The target is the phosphohistidine phosphatase SixA from Oceanospirillaceae.

Target sequence: MRIAIVRHGEASYGADSDAQRQLTDYGRKQAKSTGTQLKDWCTEHTKLLHSPFERTSETASIISQELGIDAIPLPVLQAGTPFQKIIEWLQNTTETDVILVSHNPMVTEITNALVYGVEAVSQPRLVFDTGYACCLECEYPGTGCVELIKRIIP

Starting binder: GLEEIREKIVRILMRKRGLSRKQAERFADEYIRDGREAYPEAEDIEVKVFAFALLQDDINPYEGF

Computed backbone of the complex, before any changes:
């Protein structure tokens, strides 16, 4: 299974609610850079999945334009989801190649849990700034069973 | 408690992002709600929720505050 975990680009506070916060101009540039760098990672089977929040939807839309694949909302990726539910989704999906656009702390928690084991969730070995992505590969997305292939910095 | 953490989040949002108190309270309430959902069984819920809220704004909860 091939997994790219993406944190949304930088977002502003010019909205009525957190879910409606939009990307800044810099956040859009971050998303475009990350999308461009994901071109060599993608396959014909890649699904681009994103949190329904505005900033993750905009990030996914920009990546969609760079990769030429549709962006599909996936509610389990929204802010406030326990990271275990995202890992459970990965373990139960039939998809083989996914890009997941989500939020901190979840992107940091799931990546550290998958690569280093559940004990790394409280002591993270790697962190995500806005627009960062981690490209992962595994036979099965078990905790501590996933290889970090590369990091993408926008 | 969570009420003390809420006031901390509000003051940080006002100071670091220039939000009015009303705006900061609205975001803080949303972050506390989402943080509690993310850690439903946490014994250190105040610490978890505070860190969760600051990370939504890309503020390191352990530095620069």
């Amino acid at each position: 299974m091939r997994i790219a975990i993406v944190r949304h680009g930088e977002a502003s506070y010019g909205a009525d609610s957190d879910a409606q916060r939009q990307l800044t101009d810099y956040g859009r540039k971050q998303a475009k850079s990350t999308g461009t760098q994901l071109k060599d990672w993608c396959t014909e089977h890649t699904k681009l999945l994103h949190s329904p929040f505005e900033r993750t939807s905009e990030t996914a839309s920009i990546i969609s334009q760079e990769l030429g694949i549709d962006a599909i909302p996936l509610p389990v990726l929204q802010a406030g989801t326990p990271f275990q539910k995202i890992i459970e989704w990965l373990q139960n999906t039939t998809e083989t190649d996914v890009i997941l656009v989500s939020h901190n702390p979840m992107v940091t928690e799931i990546t550290n849990a998958l690569v280093y084991g559940v004990e790394a969730v409280s002591q993270p070995r790697l962190v995500f700034d806005t627009g960062y992505a981690c490209c992962l590969e595994c036979e099965y997305p078990g905790t501590g069973c996933v290889e970090l292939i590369k990091r993408i910095i926008p | 408690g969570l009420e003390e953490i809420r006031e901390k989040i509000v003051r940080i949002l006002m100071r670091k992002r220039g939000l009015s108190r009303k705006q900061a309270e609205r975001f803080a309430d949303e972050y506390i709600r989402d943080g509690r959902e993310a850690y439903p069984e946490a014994e250190d819920i105040e610490v978890k929720v505070f860190a969760f809220a600051l990370l939504q704004d890309d503020i390191n909860p352990y530095e620069g505050f």

Every structure and binding outcome here is computed rather than measured.

## Step 1: Phe27

We begin with methionine in place of Phe27, which sits on the binder's second helix against the target's Tyr13, Ser17, Asp18 and Arg21. Is this variant worth pursuing for binding? No, it is predicted to bind far worse, so the starting design remains the current lead. No reliable bound arrangement emerges, perhaps because a flexible chain cannot replace a broad, flat ring.

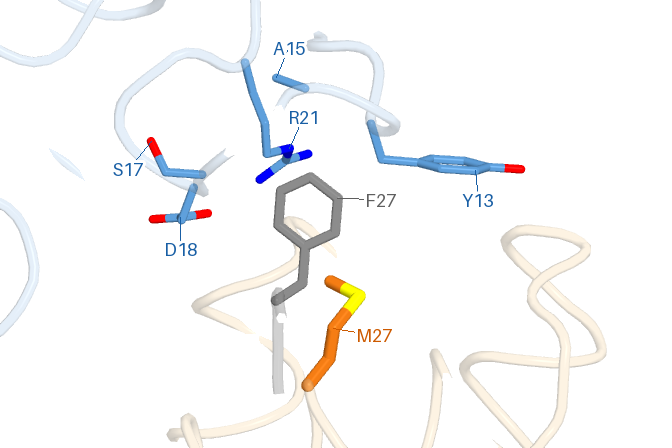
Methionine (orange) in place of Phe27 (gray), with the target's Tyr13, Ser17, Asp18 and Arg21 in blue. In every panel, a dashed line is a polar contact in that particular model; the discussion ignores those that don't recur across predictions.

## Step 2: Ala38

On the second helix, the binder's Ala38 nestles against the target's Gly80, their backbones hydrogen-bonded. Is valine in place of Ala38 predicted to make the better binder? No, a far worse one, with no convincing fit. A branched side chain probably holds the backbones apart.

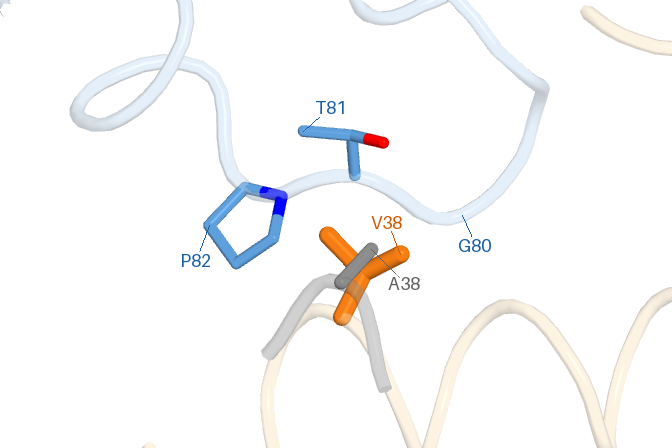
Valine in place of Ala38, beside the target's Gly80, Thr81 and Pro82.

## Step 3: Leu19, Phe27 and Leu55

Now take tyrosine in place of Leu19, methionine in place of Phe27 and arginine in place of Leu55. Loop residue Leu19 joins Phe27 against the target's Tyr13, while Leu55, on the third helix, grazes the target's Arg7, Asn104 and Pro105. Where does this variant land relative to the current lead? Far below it in predicted binding, with no dependable placement. The methionine, already damaging alone, could be explanation enough.

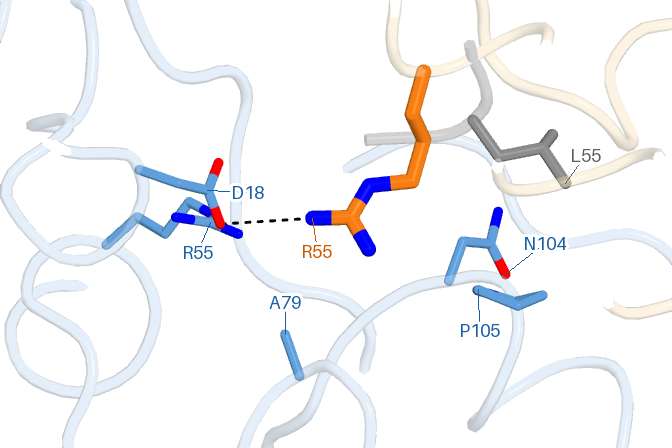
Arginine in place of Leu55, with the target's Asp18, Ala79, Asn104 and Pro105.

## Step 4: Arg17, Phe27 and Glu30

Consider threonine in place of Arg17, tyrosine in place of Phe27 and methionine in place of Glu30. Arg17, on the first helix, touches the target's Tyr13, as does Phe27. Glu30, on the second, meets the target's Ser17 and hydrogen-bonds to its Asp18 backbone. Is the combination worth pursuing? No, its predicted binding is far worse. The binder's position becomes uncertain, and we cannot single out one swap.

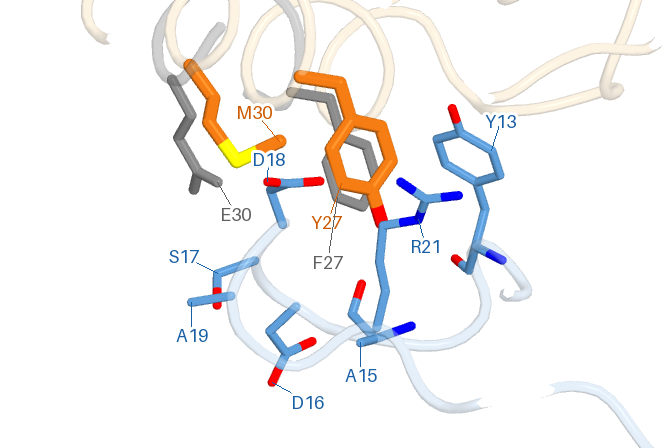
Methionine in place of Glu30 and tyrosine in place of Phe27, laid onto the earlier pose beside the target's Tyr13, Ser17, Asp18 and Arg21.

## Step 5: Arg17

Suppose we put only histidine in place of Arg17, which leans on the target's Tyr13. Is this predicted to be the better binder? Yes, and it becomes the current lead. Histidine keeps the Tyr13 contact, so a shorter, largely uncharged side chain may suit that ring better.

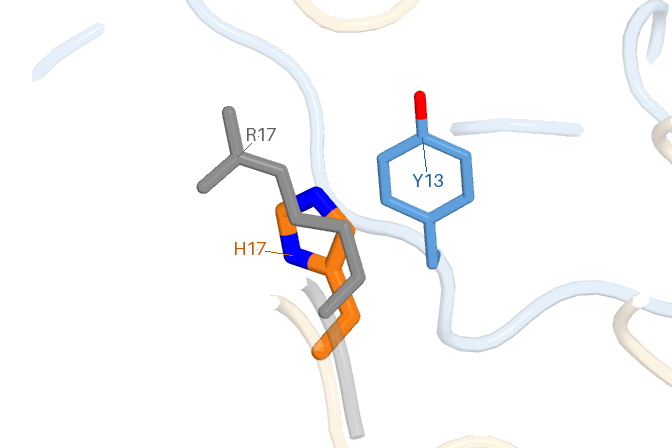
Histidine in place of Arg17, next to the target's Tyr13.

## Step 6: Leu19, Tyr39 and Leu55

Next come isoleucine in place of Leu19, lysine in place of Tyr39 and serine in place of Leu55. Leu19 touches the target's Tyr13, and loop residue Tyr39 hydrogen-bonds to the target's Glu109. Leu55 now rests on the target's Pro105 and bonds through its backbone to the target's Arg7. Where does the prediction land? Far below the current lead, without a trustworthy complex. Separate patches change together, so the cause stays open.

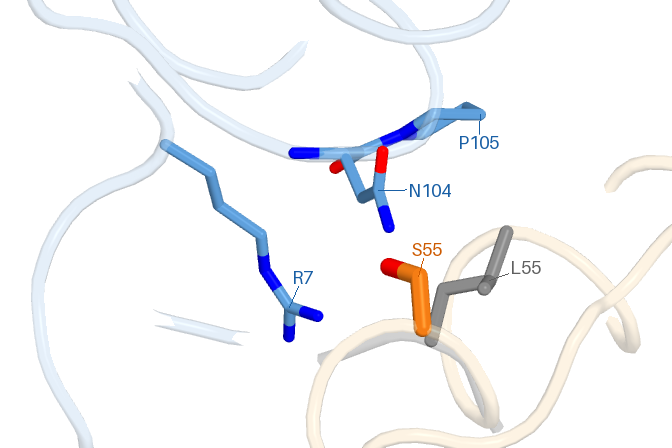
Serine in place of Leu55, near the target's Arg7, Asn104 and Pro105.

## Step 7: Leu2, Tyr31 and Glu37

Try methionine in place of Leu2, lysine in place of Tyr31 and arginine in place of Glu37. Leu2, on the first helix, has no lasting target contact. On the second, Tyr31 hydrogen-bonds to the target's Tyr13, Asp18 and Arg21, and Glu37 brushes its Gly80 and Pro82. Is this worth pursuing? Yes, it is predicted to bind better, and all three swaps carry forward.

Met2 stays clear of the interface, Lys31 bonds to the target's Tyr13 but lies near its like-charged Arg21, and Arg37 bonds to the target's Ala79 backbone. The binder's Leu55 and Gln56 lose hydrogen bonds to the target's Arg7 and Asn104, respectively. These mixed changes do not readily explain the gain.

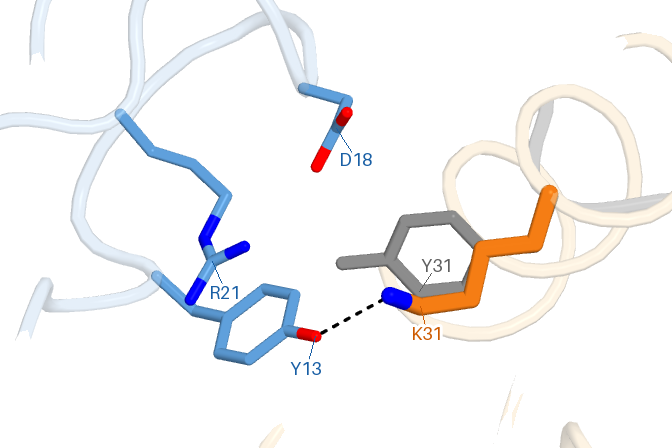
Lysine in place of Tyr31, with the target's Tyr13, Asp18 and Arg21.

## Step 8: Phe27

Phe27 still spans the target's Tyr13, Ser17, Asp18 and Arg21. Is leucine in place of Phe27 predicted to bind better? No, far worse. Leucine reaches only Tyr13 and Asp18. The binder's His17 gains a hydrogen bond to that tyrosine, but Lys31 loses its own, and Leu13 and Leu19 lose contact with it. The phenyl ring apparently organizes its neighbors.

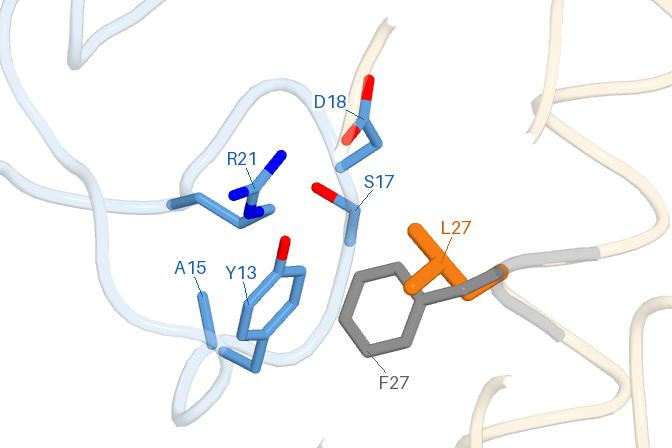
Leucine in place of Phe27, facing the target's Tyr13, Ser17, Asp18 and Arg21.

## Step 9: His17, Asp34 and Ala53

Take lysine in place of His17, arginine in place of Asp34 and tyrosine in place of Ala53. His17 touches the target's Tyr13, second-helix Asp34 sits near the target's like-charged Asp18, and third-helix Ala53 has no consistent target partner. Where does this land against the current lead? Far below in predicted binding, with no credible fit. Any relief of charge repulsion seems outweighed, though we cannot say by which swap.

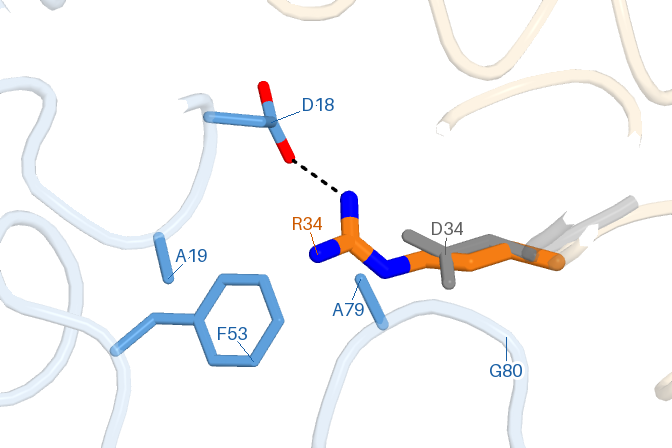
Arginine in place of Asp34, with the target's Asp18, Phe53, Ala79 and Gly80.

## Step 10: Leu55

Leu55 lies against the target's Pro105. Is glutamine in place of Leu55 worth pursuing? Not for binding, which is predicted to be about the same, so leucine stays. Glutamine also meets the proline, suggesting that this contact tolerates a polar tip.

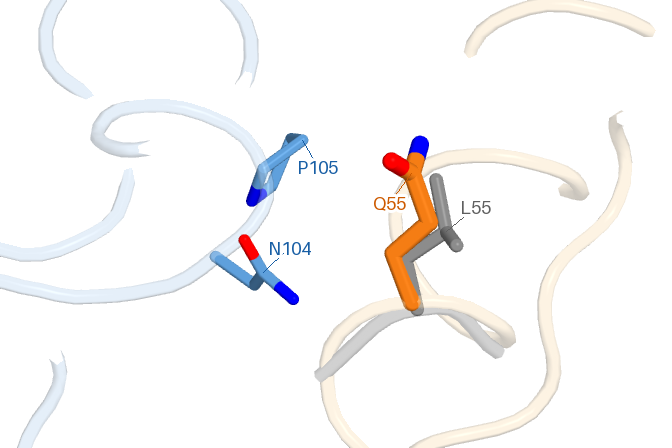
Glutamine in place of Leu55, beside the target's Asn104 and Pro105.

## Step 11: Arg37

Arg37 hydrogen-bonds to the target's Ala79 backbone. Is glutamine in place of Arg37 predicted to make the better binder? No, a comparable one, and arginine stays. Glutamine only skims the target's Gly80 and Pro82, so the lost bond probably contributes little.

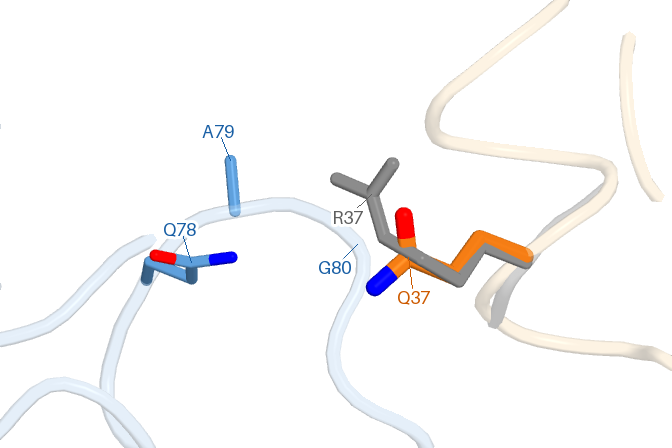
Glutamine in place of Arg37, near the target's Gln78, Ala79 and Gly80.

## Step 12: Glu30

Glu30 lies along the target's Ser17 and Asp18, bonding to the latter's backbone. Where does aspartate in place of Glu30 land? On par with the current lead in predicted binding, so glutamate remains. Aspartate gives up the Ser17 contact but keeps the hydrogen bond, which may be what matters.

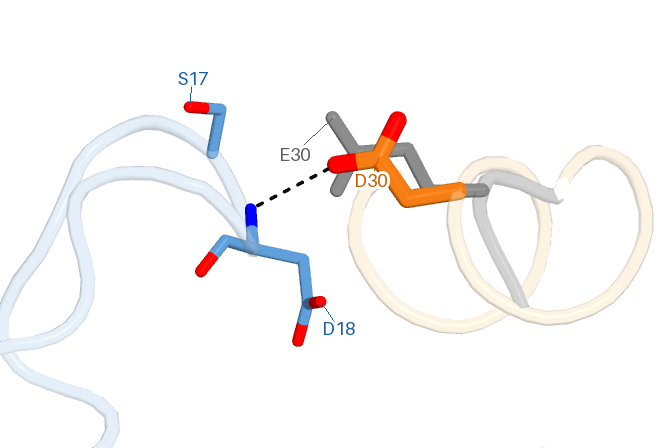
Aspartate in place of Glu30, with the target's Ser17 and Asp18.

## Step 13: Leu19

Leu19 presses on the target's Tyr13. Is tyrosine in place of Leu19 worth pursuing on its own? No, it is expected to bind worse. The new ring touches Tyr13 and bonds to its backbone, but the binder's Leu13 and Phe27 lose that residue, and Phe27 also leaves the target's Arg21. Extra bulk likely disturbs packing worth more than the added bond.

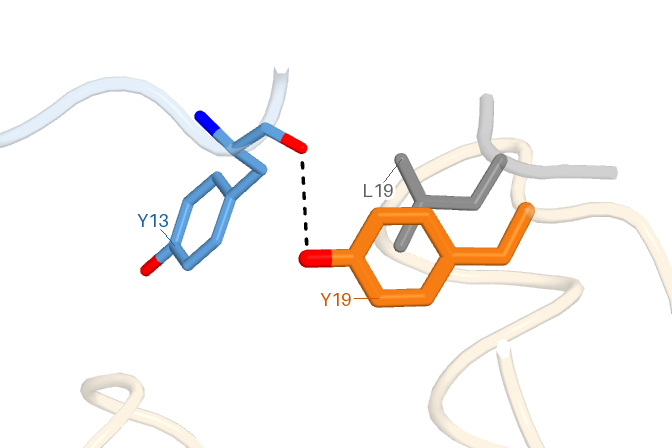
Tyrosine in place of Leu19, beside the target's Tyr13.

## Step 14: Phe27

What about valine in place of Phe27, the ring covering the target's Tyr13, Ser17, Asp18 and Arg21: is it predicted to bind better? No, far worse. Valine retains only the Tyr13 contact. As with methionine and leucine, being hydrophobic seems insufficient without the ring's shape.

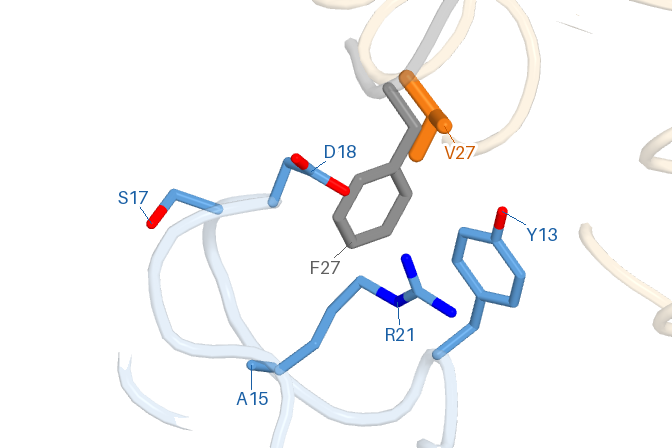
Valine in place of Phe27, with the target's Tyr13, Ser17, Asp18 and Arg21.

## Step 15: Glu30

Now put lysine in place of Glu30, which contacts the target's Ser17 and acidic Asp18. Where does this variant land? Far below the current lead in predicted binding, with no well-defined complex. Glutamate and aspartate can both accept a hydrogen bond from the Asp18 backbone. Lysine's side chain cannot, which probably outweighs any charge attraction.

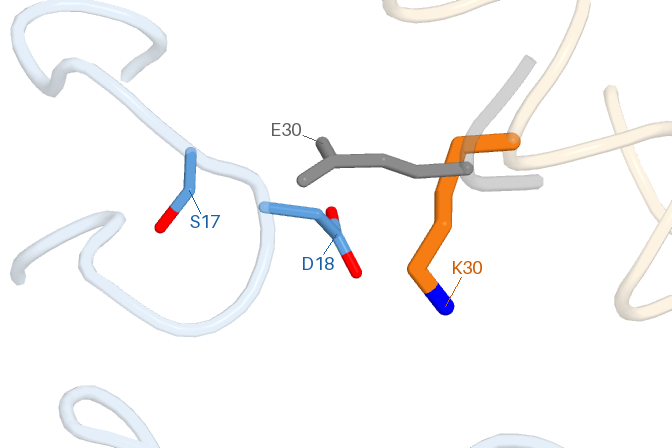
Lysine in place of Glu30, near the target's Ser17 and Asp18.

## Step 16: Lys31

Lys31 hydrogen-bonds to the target's Tyr13, close to its positive Arg21. Is leucine in place of Lys31 worth pursuing? No, its modelled binding is worse. Leucine merely grazes the target's Asp18, and the binder's Leu55 leaves the target's Pro105, although Gln56 regains its bond to the target's Asn104. This position seems to need reach and a polar end.

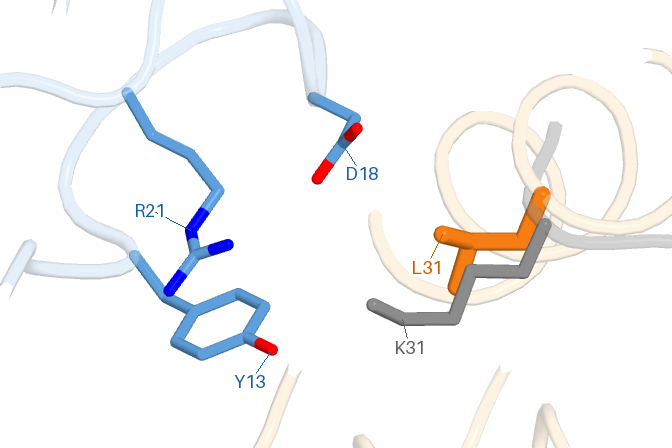
Leucine in place of Lys31, with the target's Tyr13, Asp18 and Arg21.

## Step 17: His17

His17 rests against the target's Tyr13. Is asparagine in place of His17 predicted to make the better binder? Yes, and this becomes the current lead. Asparagine keeps that contact, while the binder's Leu55 and Tyr62 settle against the target's Asn104 and Pro124, respectively. A compact, neutral residue may let the whole binder seat better.

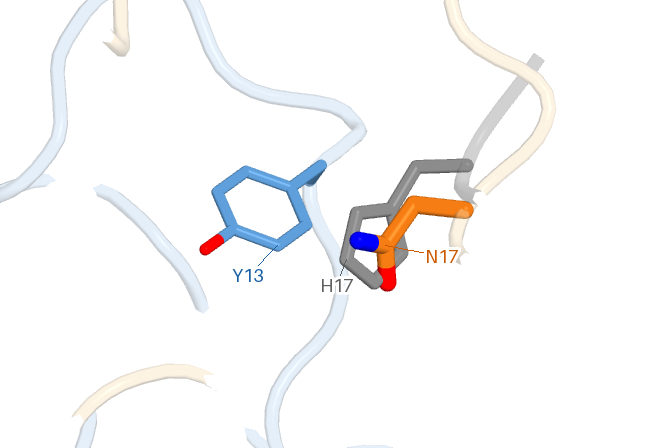
Asparagine in place of His17, next to the target's Tyr13.

## Step 18: Ala38

Ala38 still meets the target's Gly80 backbone to backbone. Where does tryptophan in place of Ala38 land? Far below the current lead in predicted binding, and the binder cannot be placed reliably. As with valine, there is probably too little room.

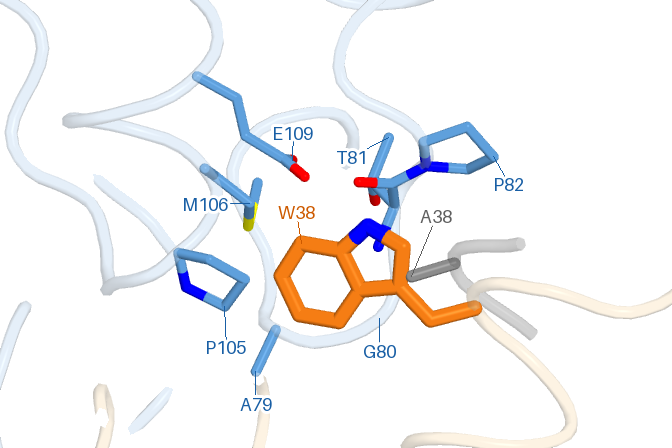
Tryptophan in place of Ala38, with the target's Gly80, Pro82, Pro105 and Glu109.

## What the predictions favor

The best design comes from step 17 and is predicted to bind far better than the start. It carries methionine in place of Leu2, asparagine in place of Arg17, lysine in place of Tyr31 and arginine in place of Glu37.

Final binder: GMEEIREKIVRILMRKNGLSRKQAERFADEKIRDGRRAYPEAEDIEVKVFAFALLQDDINPYEGF

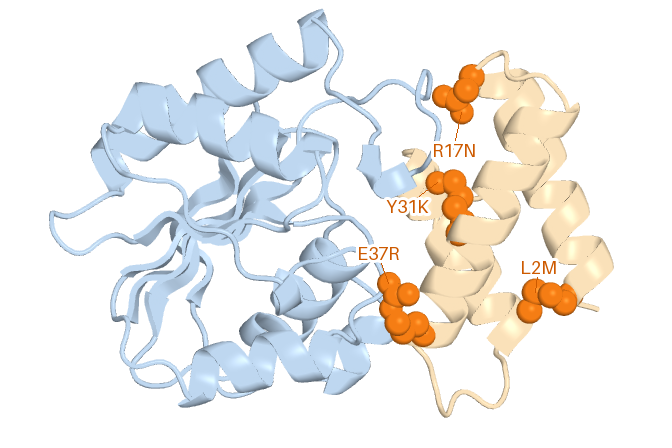
The final complex, with the target pale blue, the binder pale orange and side chains that differ from the start as orange spheres.

So what does SixA want? The predictions favor surrounding its Tyr13 with the binder's Leu13, Leu19, Phe27 and Asp57, a compact polar residue at 17 and a long hydrogen-bonding one at 31. They also favor an acidic residue at binder position 30 for the target's Asp18 backbone, and a small alanine at 38 against its Gly80.

The binder's Tyr39, Phe52 and Asp58 meet the target's Glu109, Pro105 and Arg7, respectively, though none is tested alone. Binder positions 37 and 55 tolerate glutamine. The predictions argue against removing the ring at 27, adding bulk at 19 or 38, reversing the charge at 30, or putting a shorter, nonpolar side chain at 31.